Changing a nanobody against the toxin RelE

A tyrosine stands out on a strand near the start of the target, the addiction module toxin RelE from the Microgenomates group, with two helices close by. All structures and outcomes here come from computation, and no affinity is measured.

The target sequence: MYKIVYYENDHGDVPVSDFLDKQNSKVQTKIIKHVSLLAKEGRNLRRPYADYLRDGMYELRVKFSPNEYRMLYFFFQRTDIVITHGFVKKTDQVPESEVLKALKYKLDYERRNKNEQRLLQK

The starting nanobody: EVQLVESGGGLVQPGGSLRLSCAASGFNFIIYSMSWVRQAPGKGLEWVSYISFILDSTNYADSVKGRFTISRDNSKNTLYLQMNSLRAEDTASYYCARYSSSGKVLDVWGQGTLVTVSS

Predicted starting complex, target first:
């Protein structure tokens, strides 16, 4: 089972939290159930629940009529799934702007957590 | 302001039960894992129980397994600790605490609630 981590920038902002605050409790609950499935299945989670995008980024898919929701995530170390942010999907494909945002967050997370990785390896 | 406020402590006889509550405010409770930590008089902190924000993921210290149950109600932003079959050694101040978004450290603590188990 993987540990779920929410990306947090160096100002303490948590984009996943900001996104969920805009959703009603039923949507939040369904999203958390899908995050639970992701934590259990990890790299084995596939369509229709998850898919690979590019550059180490994945999408978690949540449907709650009439909307489709996405949470973008990546794997860090052998044990962690880092969720960068969520959005409501309005097109057939994940917009390039959302993928670029996730990649920016991924690079920031990896840079800031490099030294901690070295300590844990010891 | 991010806050955790414990309640439900008190005096109880050995073998009795208490339910502790921890009211959370100022943050999105549903996405954070939580713990109960206790401190007996004159002793250090002892981790008691953990609940992840992911359903069915709980863990307990060996000293409380089978007697204590951690739970959460996301609709009320509240963490609970049901304590059954209480013993004198359970006497402590009980703190609820929130894990950081990384899940690595406890970054917000309550003020604690005192549980005294005595005849």
């Amino acid at each position: 089972m993987y540990k779920i981590v929410y990306y947090e920038n160096d100002h303490g902002d948590v984009p996943v939290s900001d996104f969920l605050d805009k959703q009603n409790s039923k949507v939040q609950t369904k999203i958390i159930k899908h995050v639970s499935l992701l934590a259990k299945e990890g790299r084995n989670l596939r369509r229709p629940y998850a898919d690979y995008l590019r550059d180490g980024m994945y999408e978690l898919r949540v449907k709650f009529s009439p909307n489709e929701y996405r949470m973008l995530y990546f794997f860090f170390q052998r044990t962690d799934i880092v969720i960068t942010h969520g959005f409501v999907k309005k097109t057939d494909q994940v917009p390039e702007s959302e993928v670029l945002k996730a990649l920016k967050y991924k690079l920031d997370y990896e840079r800031r957590n490099k030294n901690e990785q070295r300590l844990l390896q010891k | 302001e991010v806050q955790l406020v414990e309640s439900g402590g008190g005096l109880v006889q050995p073998g009795g039960s208490l339910r502790l509550s921890c009211a959370a405010s100022g943050f999105n409770f549903i996405i954070y894992s939580m713990s109960w930590v206790r401190q007996a008089p004159g002793k250090g902190l002892e981790w008691v129980s953990y609940i992840s924000f992911i359903l069915d993921s709980t863990n307990y210290a060996d000293s409380v397994k089978g007697r204590f149950t951690i739970s959460r109600d996301n609709s009320k932003n509240t963490l609970y600790l049901q304590m059954n079959s209480l013993r004198a050694e359970d006497t402590a101040s009980y703190y609820c605490a929130r894990y950081s978004s990384s899940g690595k450290v406890l970054d917000v603590w309550g003020q604690g609630t005192l549980v005294t188990v005595s005849s």

Numbering runs sequentially along each chain, without an antibody scheme. Binder residues go by position, while names such as Y6 belong to the target. Each variant is compared with its parent, the best design so far. The starting design has no reliably predicted placement on the target.

1. Is S to E at position 101, in CDR3, a favourable change for binding? No, it is predicted to be unfavourable. Neither version has a dependable pose, so contacts cannot say why.

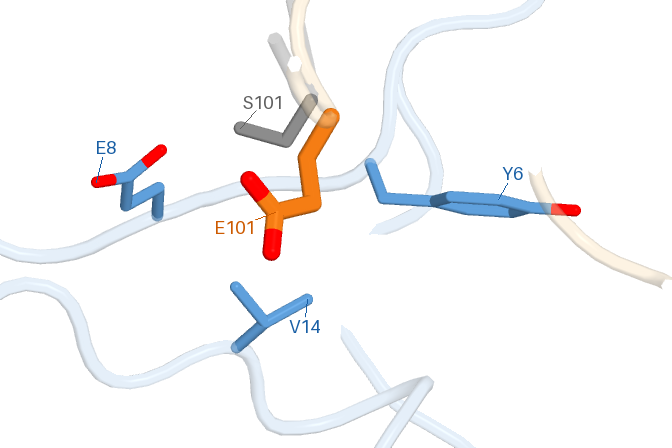
S to E at position 101 near target Y6, E8 and V14, with the old side chain gray, the new one orange and target residues blue. Throughout, dashed lines are the polar contacts of just the one model drawn; the text goes by what most predictions agree on, which may be fewer bonds.

2. What does I to Y at position 31, in CDR1, do to target engagement? The prediction is weaker engagement. A large ring replaces a branched hydrocarbon, but the placement remains too uncertain to explain the loss.

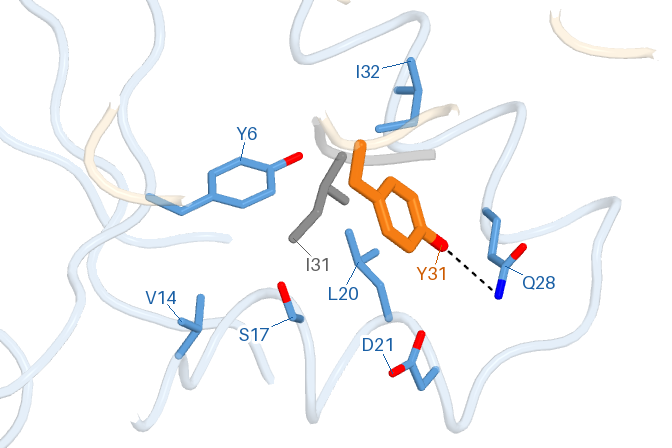
I to Y at position 31, with target Y6, S17, L20 and I32.

3. Would the variant with I to V at position 31 bind less well than the parent? Yes, less well, by prediction. Trimming the side chain also leaves the pose unresolved, with no contacts to interpret.

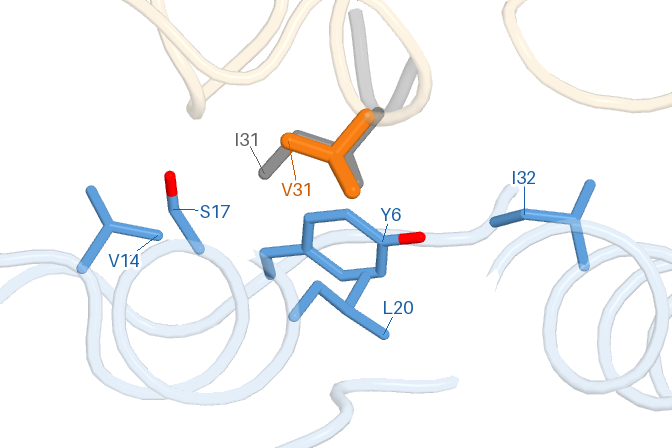
I to V at position 31, with target Y6, V14 and L20.

4. What happens with N to R at position 28, in CDR1, plus D to L at position 56, in CDR2? Predicted binding gets weaker. There is still no trustworthy pose, and the two effects cannot be separated.

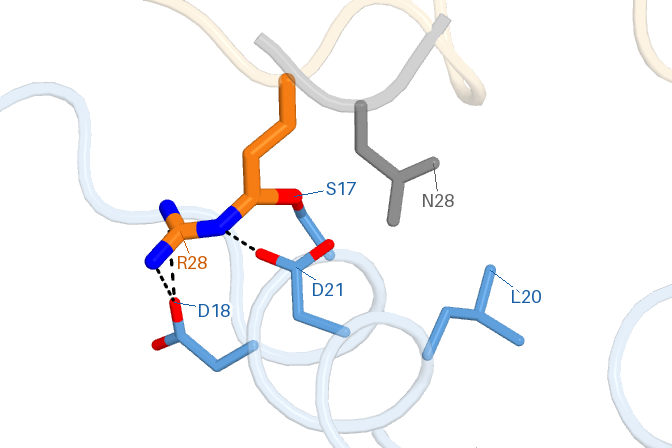
N to R at position 28, with target S17, D18, L20 and D21.

5. Would you expect N to T at position 28 to loosen the binder's hold? No, the modelled hold tightens. A credible pose appears, with threonine hydrogen-bonding to S17 and D21 on a target helix. Its short, hydroxyl-bearing side chain seems to suit this polar pair. This variant becomes the parent.

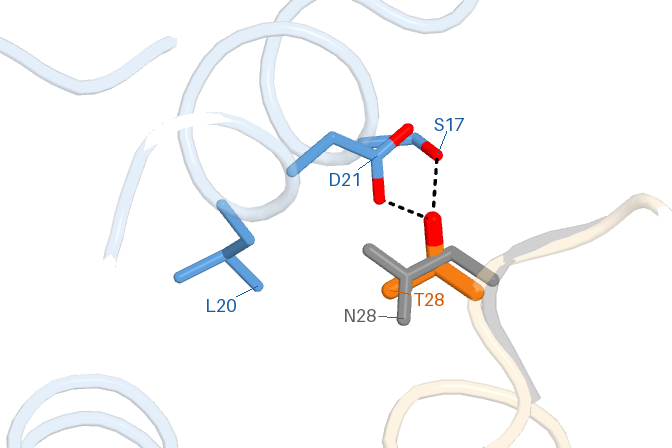
N to T at position 28, with target S17, L20 and D21.

6. Is K to R at position 104, in CDR3, favourable? Yes, the prediction favours it. Lysine forms a salt bridge with target E116, whereas arginine lies against K3 and pairs with D80. Its longer reach and broad charged tip probably outweigh the loss of a backbone hydrogen bond from position 102 to K3. The arginine is carried forward.

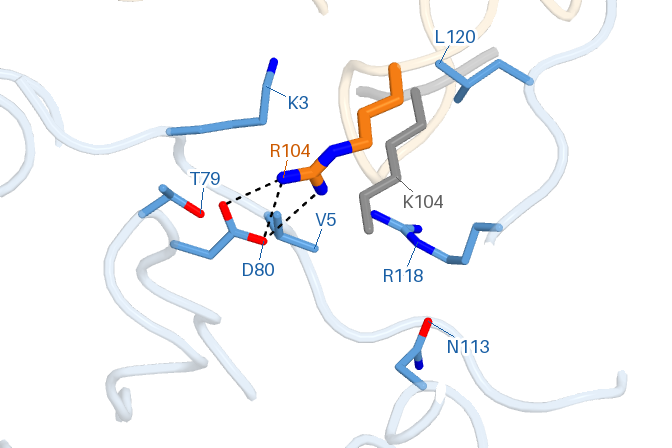
K to R at position 104, with target K3, V5, T79 and D80.

7. How does R to I at position 104 affect engagement? It is expected to weaken. Isoleucine only grazes K3 and cannot form the salt bridge with D80, and the backbone at position 103 loses its hydrogen bond to K3. A short hydrocarbon apparently cannot secure this part of the loop.

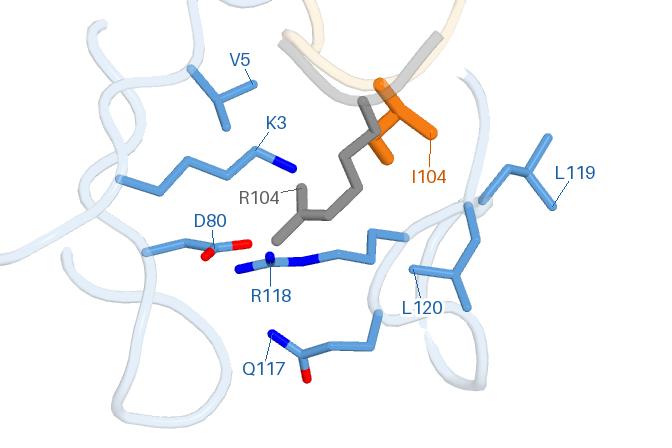
R to I at position 104, with target K3, V5 and D80.

8. Would L to Y at position 55, in CDR2, with V to P at position 105, in CDR3, bind less well? Yes, far less well in the prediction. In the parent, leucine rests against target S36 and valine has no lasting contact. The variant has no reliable pose. Added bulk or proline's backbone constraint could be responsible, but neither is tested alone.

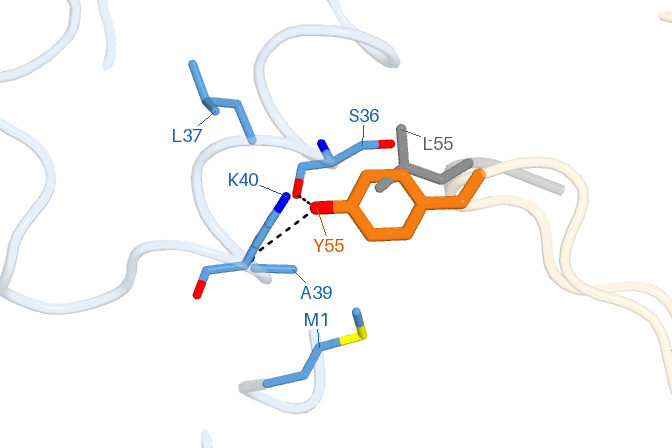
L to Y at position 55, with target S36, L37, A39 and K40.

9. What happens with S to I at position 101 and G to Y at position 103? Predicted binding gets much weaker. The parent's serine pairs backbone to backbone with target Y6, touches that residue and hydrogen-bonds to E8, while the glycine backbone bonds to K3. The variant's placement becomes uncertain. Losing the hydroxyl or crowding the strand could each account for this.

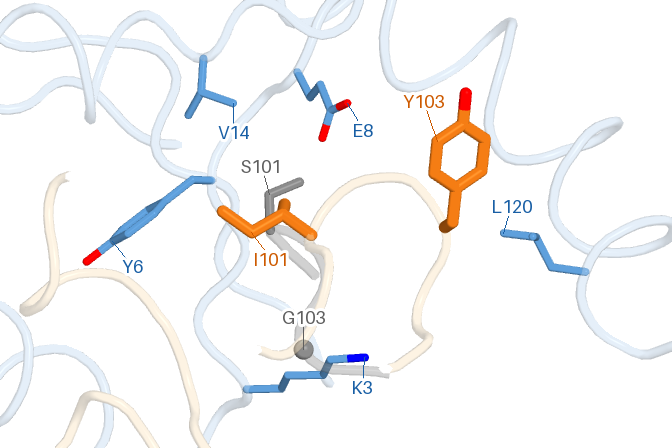
S to I at position 101 and G to Y at position 103, with target K3, Y6 and E8.

10. Would R to Y at position 104 loosen the hold? Yes, the modelled hold loosens. Tyrosine keeps contact with K3, adds R118 and L119, and hydrogen-bonds to D80. That neutral bond and the wider contact seem a poor trade for arginine's salt bridge.

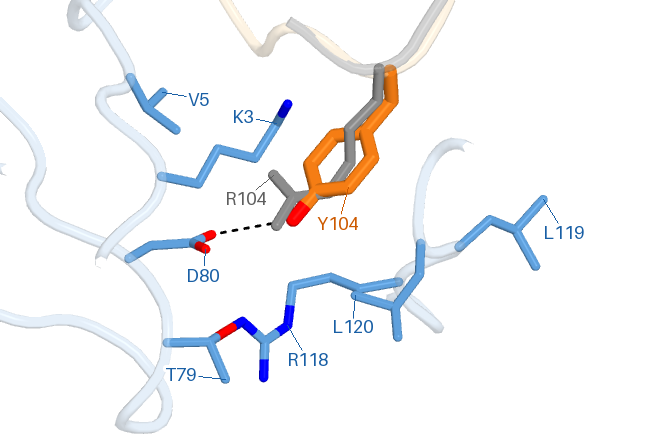
R to Y at position 104, with target K3, D80, R118 and L119.

11. Is L to D at position 106, in CDR3, favourable? No, it is predicted to be strongly unfavourable. The leucine has no persistent target contact, yet with aspartate the pose becomes unreliable. Contacts do not explain this, though leucine may support the loop's shape from within the binder.

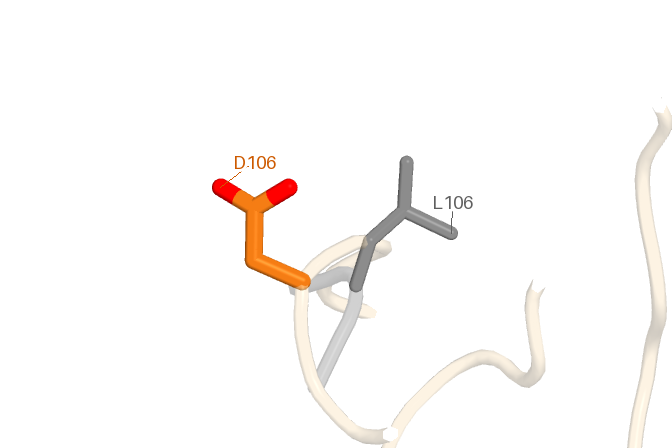
L to D at position 106, with no target residue near enough to draw.

12. What follows from I to L at position 30, in CDR1? Probably no change in predicted engagement. Both side chains nestle against Q28 and I32 on a target helix, which seems to accept either shape at this size. The parent keeps its isoleucine.

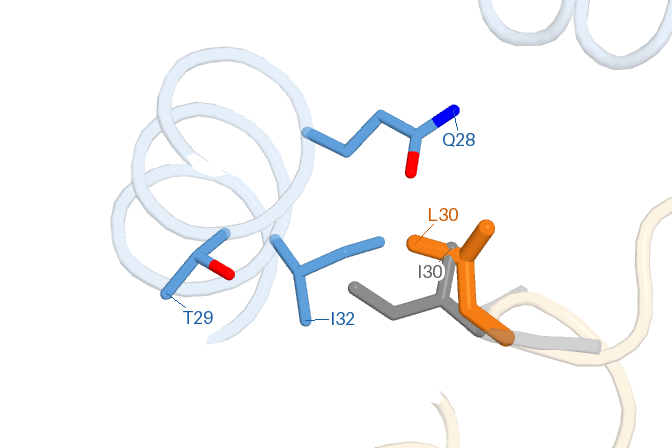
I to L at position 30, with target Q28, T29 and I32.

13. Would I to D at position 54, in CDR2, bind less well? No, it is predicted to bind better. Isoleucine simply touches target S36, while aspartate keeps that contact and adds a hydrogen bond. The binder's aspartate at position 56 also gains a salt bridge with K40. These polar gains apparently outweigh lost contacts between position 31 and S17, and between position 53 and Y6. This is the new parent.

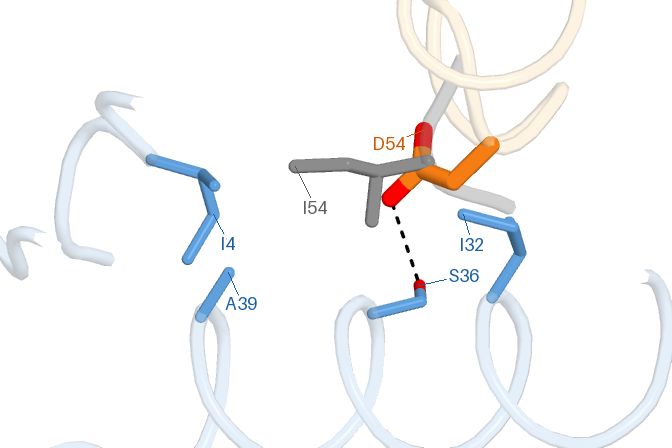
I to D at position 54, with target I4, I32, S36 and A39.

14. What happens if we go with R to K at position 104? Predicted binding gets much weaker. Lysine only brushes K3 and L120, and the salt bridge with D80 is gone. As in variant 6, positive charge alone seems insufficient without arginine's reach and geometry.

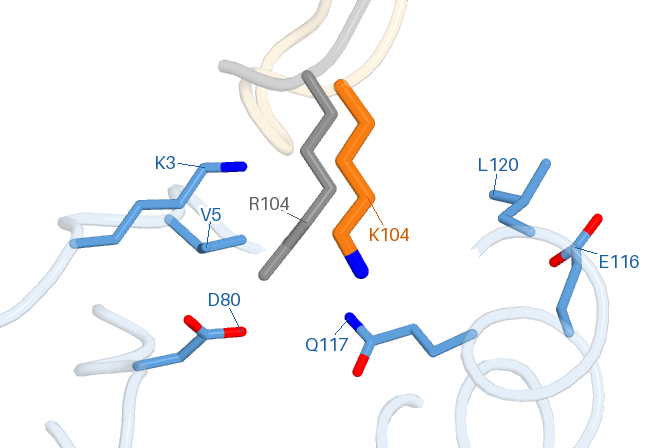
R to K at position 104, with target K3, D80, E116 and L120.

15. Would I to Y at position 31 loosen the present parent's hold? Yes, the modelled hold loosens greatly. Isoleucine sits against target Y6, whereas tyrosine leaves no dependable pose. Since the smaller valine also fares worse in the starting design, this spot may need a close match in size.

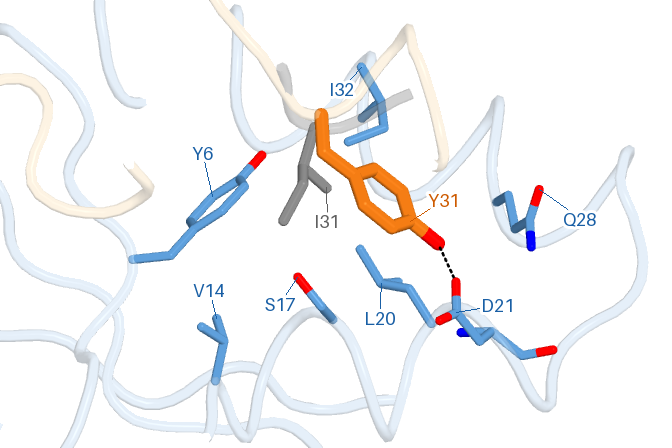
I to Y at position 31, with target Y6, V14, S17 and L20.

16. Is L to G at position 55, together with S to T at position 101, favourable? Yes, by prediction. By now position 55 makes no sustained target contact with either residue. Threonine preserves serine's contact with Y6 and its hydrogen bonds to the Y6 backbone and E8, and adds packing against E8 and V14. Its extra methyl group may help, but so may a more flexible CDR2, so neither change gets sole credit. Both are carried forward.

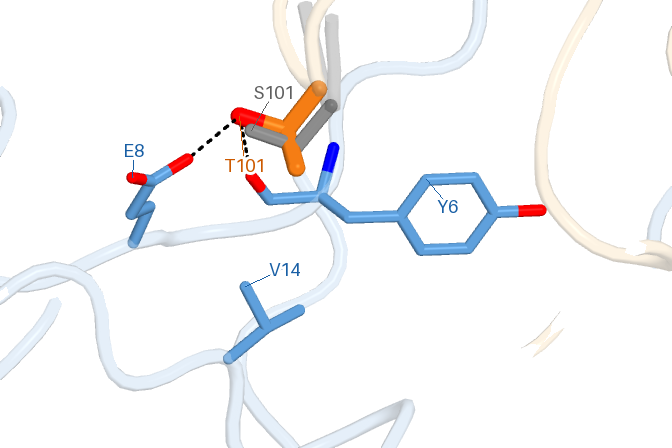
S to T at position 101, with target Y6, E8 and V14.

17. What does G to S at position 103 do to engagement? It is expected to weaken. Glycine's backbone hydrogen bond to K3 disappears, and serine finds no stable contact. The arginine at position 104 also ends up near the like charge of K3. The loop may need a backbone shape that glycine adopts most easily.

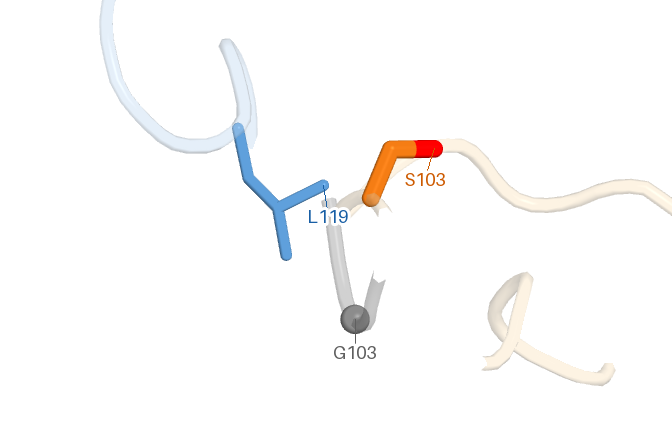
G to S at position 103, with the old binder laid onto the new pose and target L119 drawn.

18. Would I to Y at position 30 bind less well than the parent? Yes, less well in the prediction. Tyrosine keeps the contacts with Q28 and I32, reaches L20 and hydrogen-bonds to Q28. Position 31 also gains a backbone bond to Y6 and contact with S17. However, the threonine at position 28 no longer sits snugly against S17 and L20, so the ring may be displacing a more valuable neighbour.

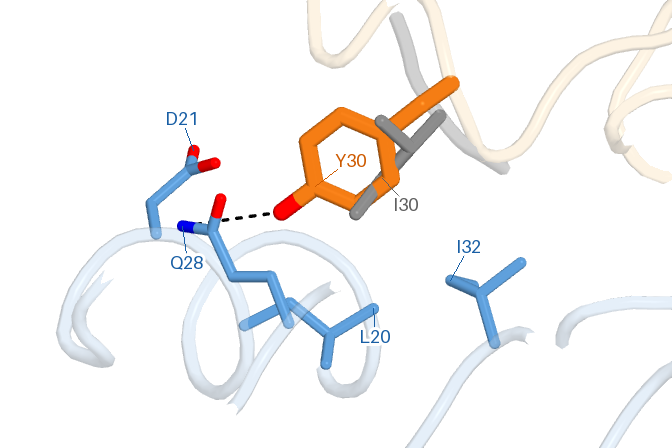
I to Y at position 30, with target L20, D21, Q28 and I32.

The best design overall is variant 16, which has a confidently modelled interface and is predicted to bind far better than the start. It carries N to T at position 28, I to D at position 54, L to G at position 55, S to T at position 101 and K to R at position 104.

Its sequence: EVQLVESGGGLVQPGGSLRLSCAASGFTFIIYSMSWVRQAPGKGLEWVSYISFDGDSTNYADSVKGRFTISRDNSKNTLYLQMNSLRAEDTASYYCARYSTSGRVLDVWGQGTLVTVSS

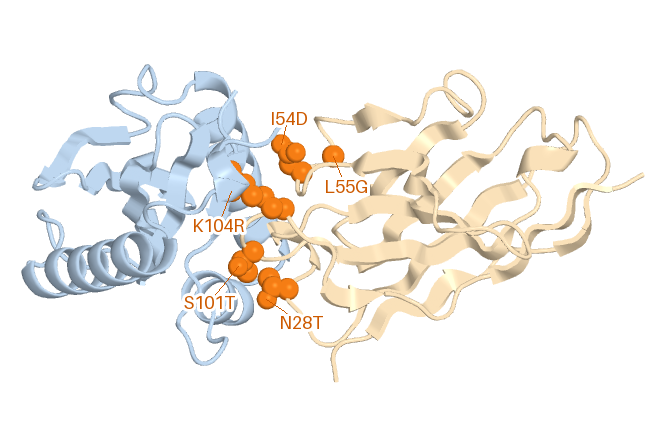
The final complex, with the target pale blue, the binder pale orange and side chains that differ from the start as orange spheres.

What does this target want from a binder? Along its first strand, the predictions favour a CDR3 with a small hydroxyl-bearing residue at position 101 for Y6 and E8, glycine at position 103 for the backbone bond to K3, and arginine at position 104 for D80.

In CDR1, they favour threonine at position 28 for S17 and D21, isoleucine or leucine at position 30 against Q28 and I32, and isoleucine at position 31 against Y6. In CDR2, aspartates at positions 54 and 56 meet S36 and K40. The phenylalanine at position 53, never varied, covers the hydrophobic patch of I4, I32 and V35.

The predictions argue against tyrosine at positions 30 and 31, against serine at position 103, and against lysine, isoleucine or tyrosine at position 104. They also disfavour aspartate in place of the leucine at position 106, even though that leucine has no lasting contact with the target.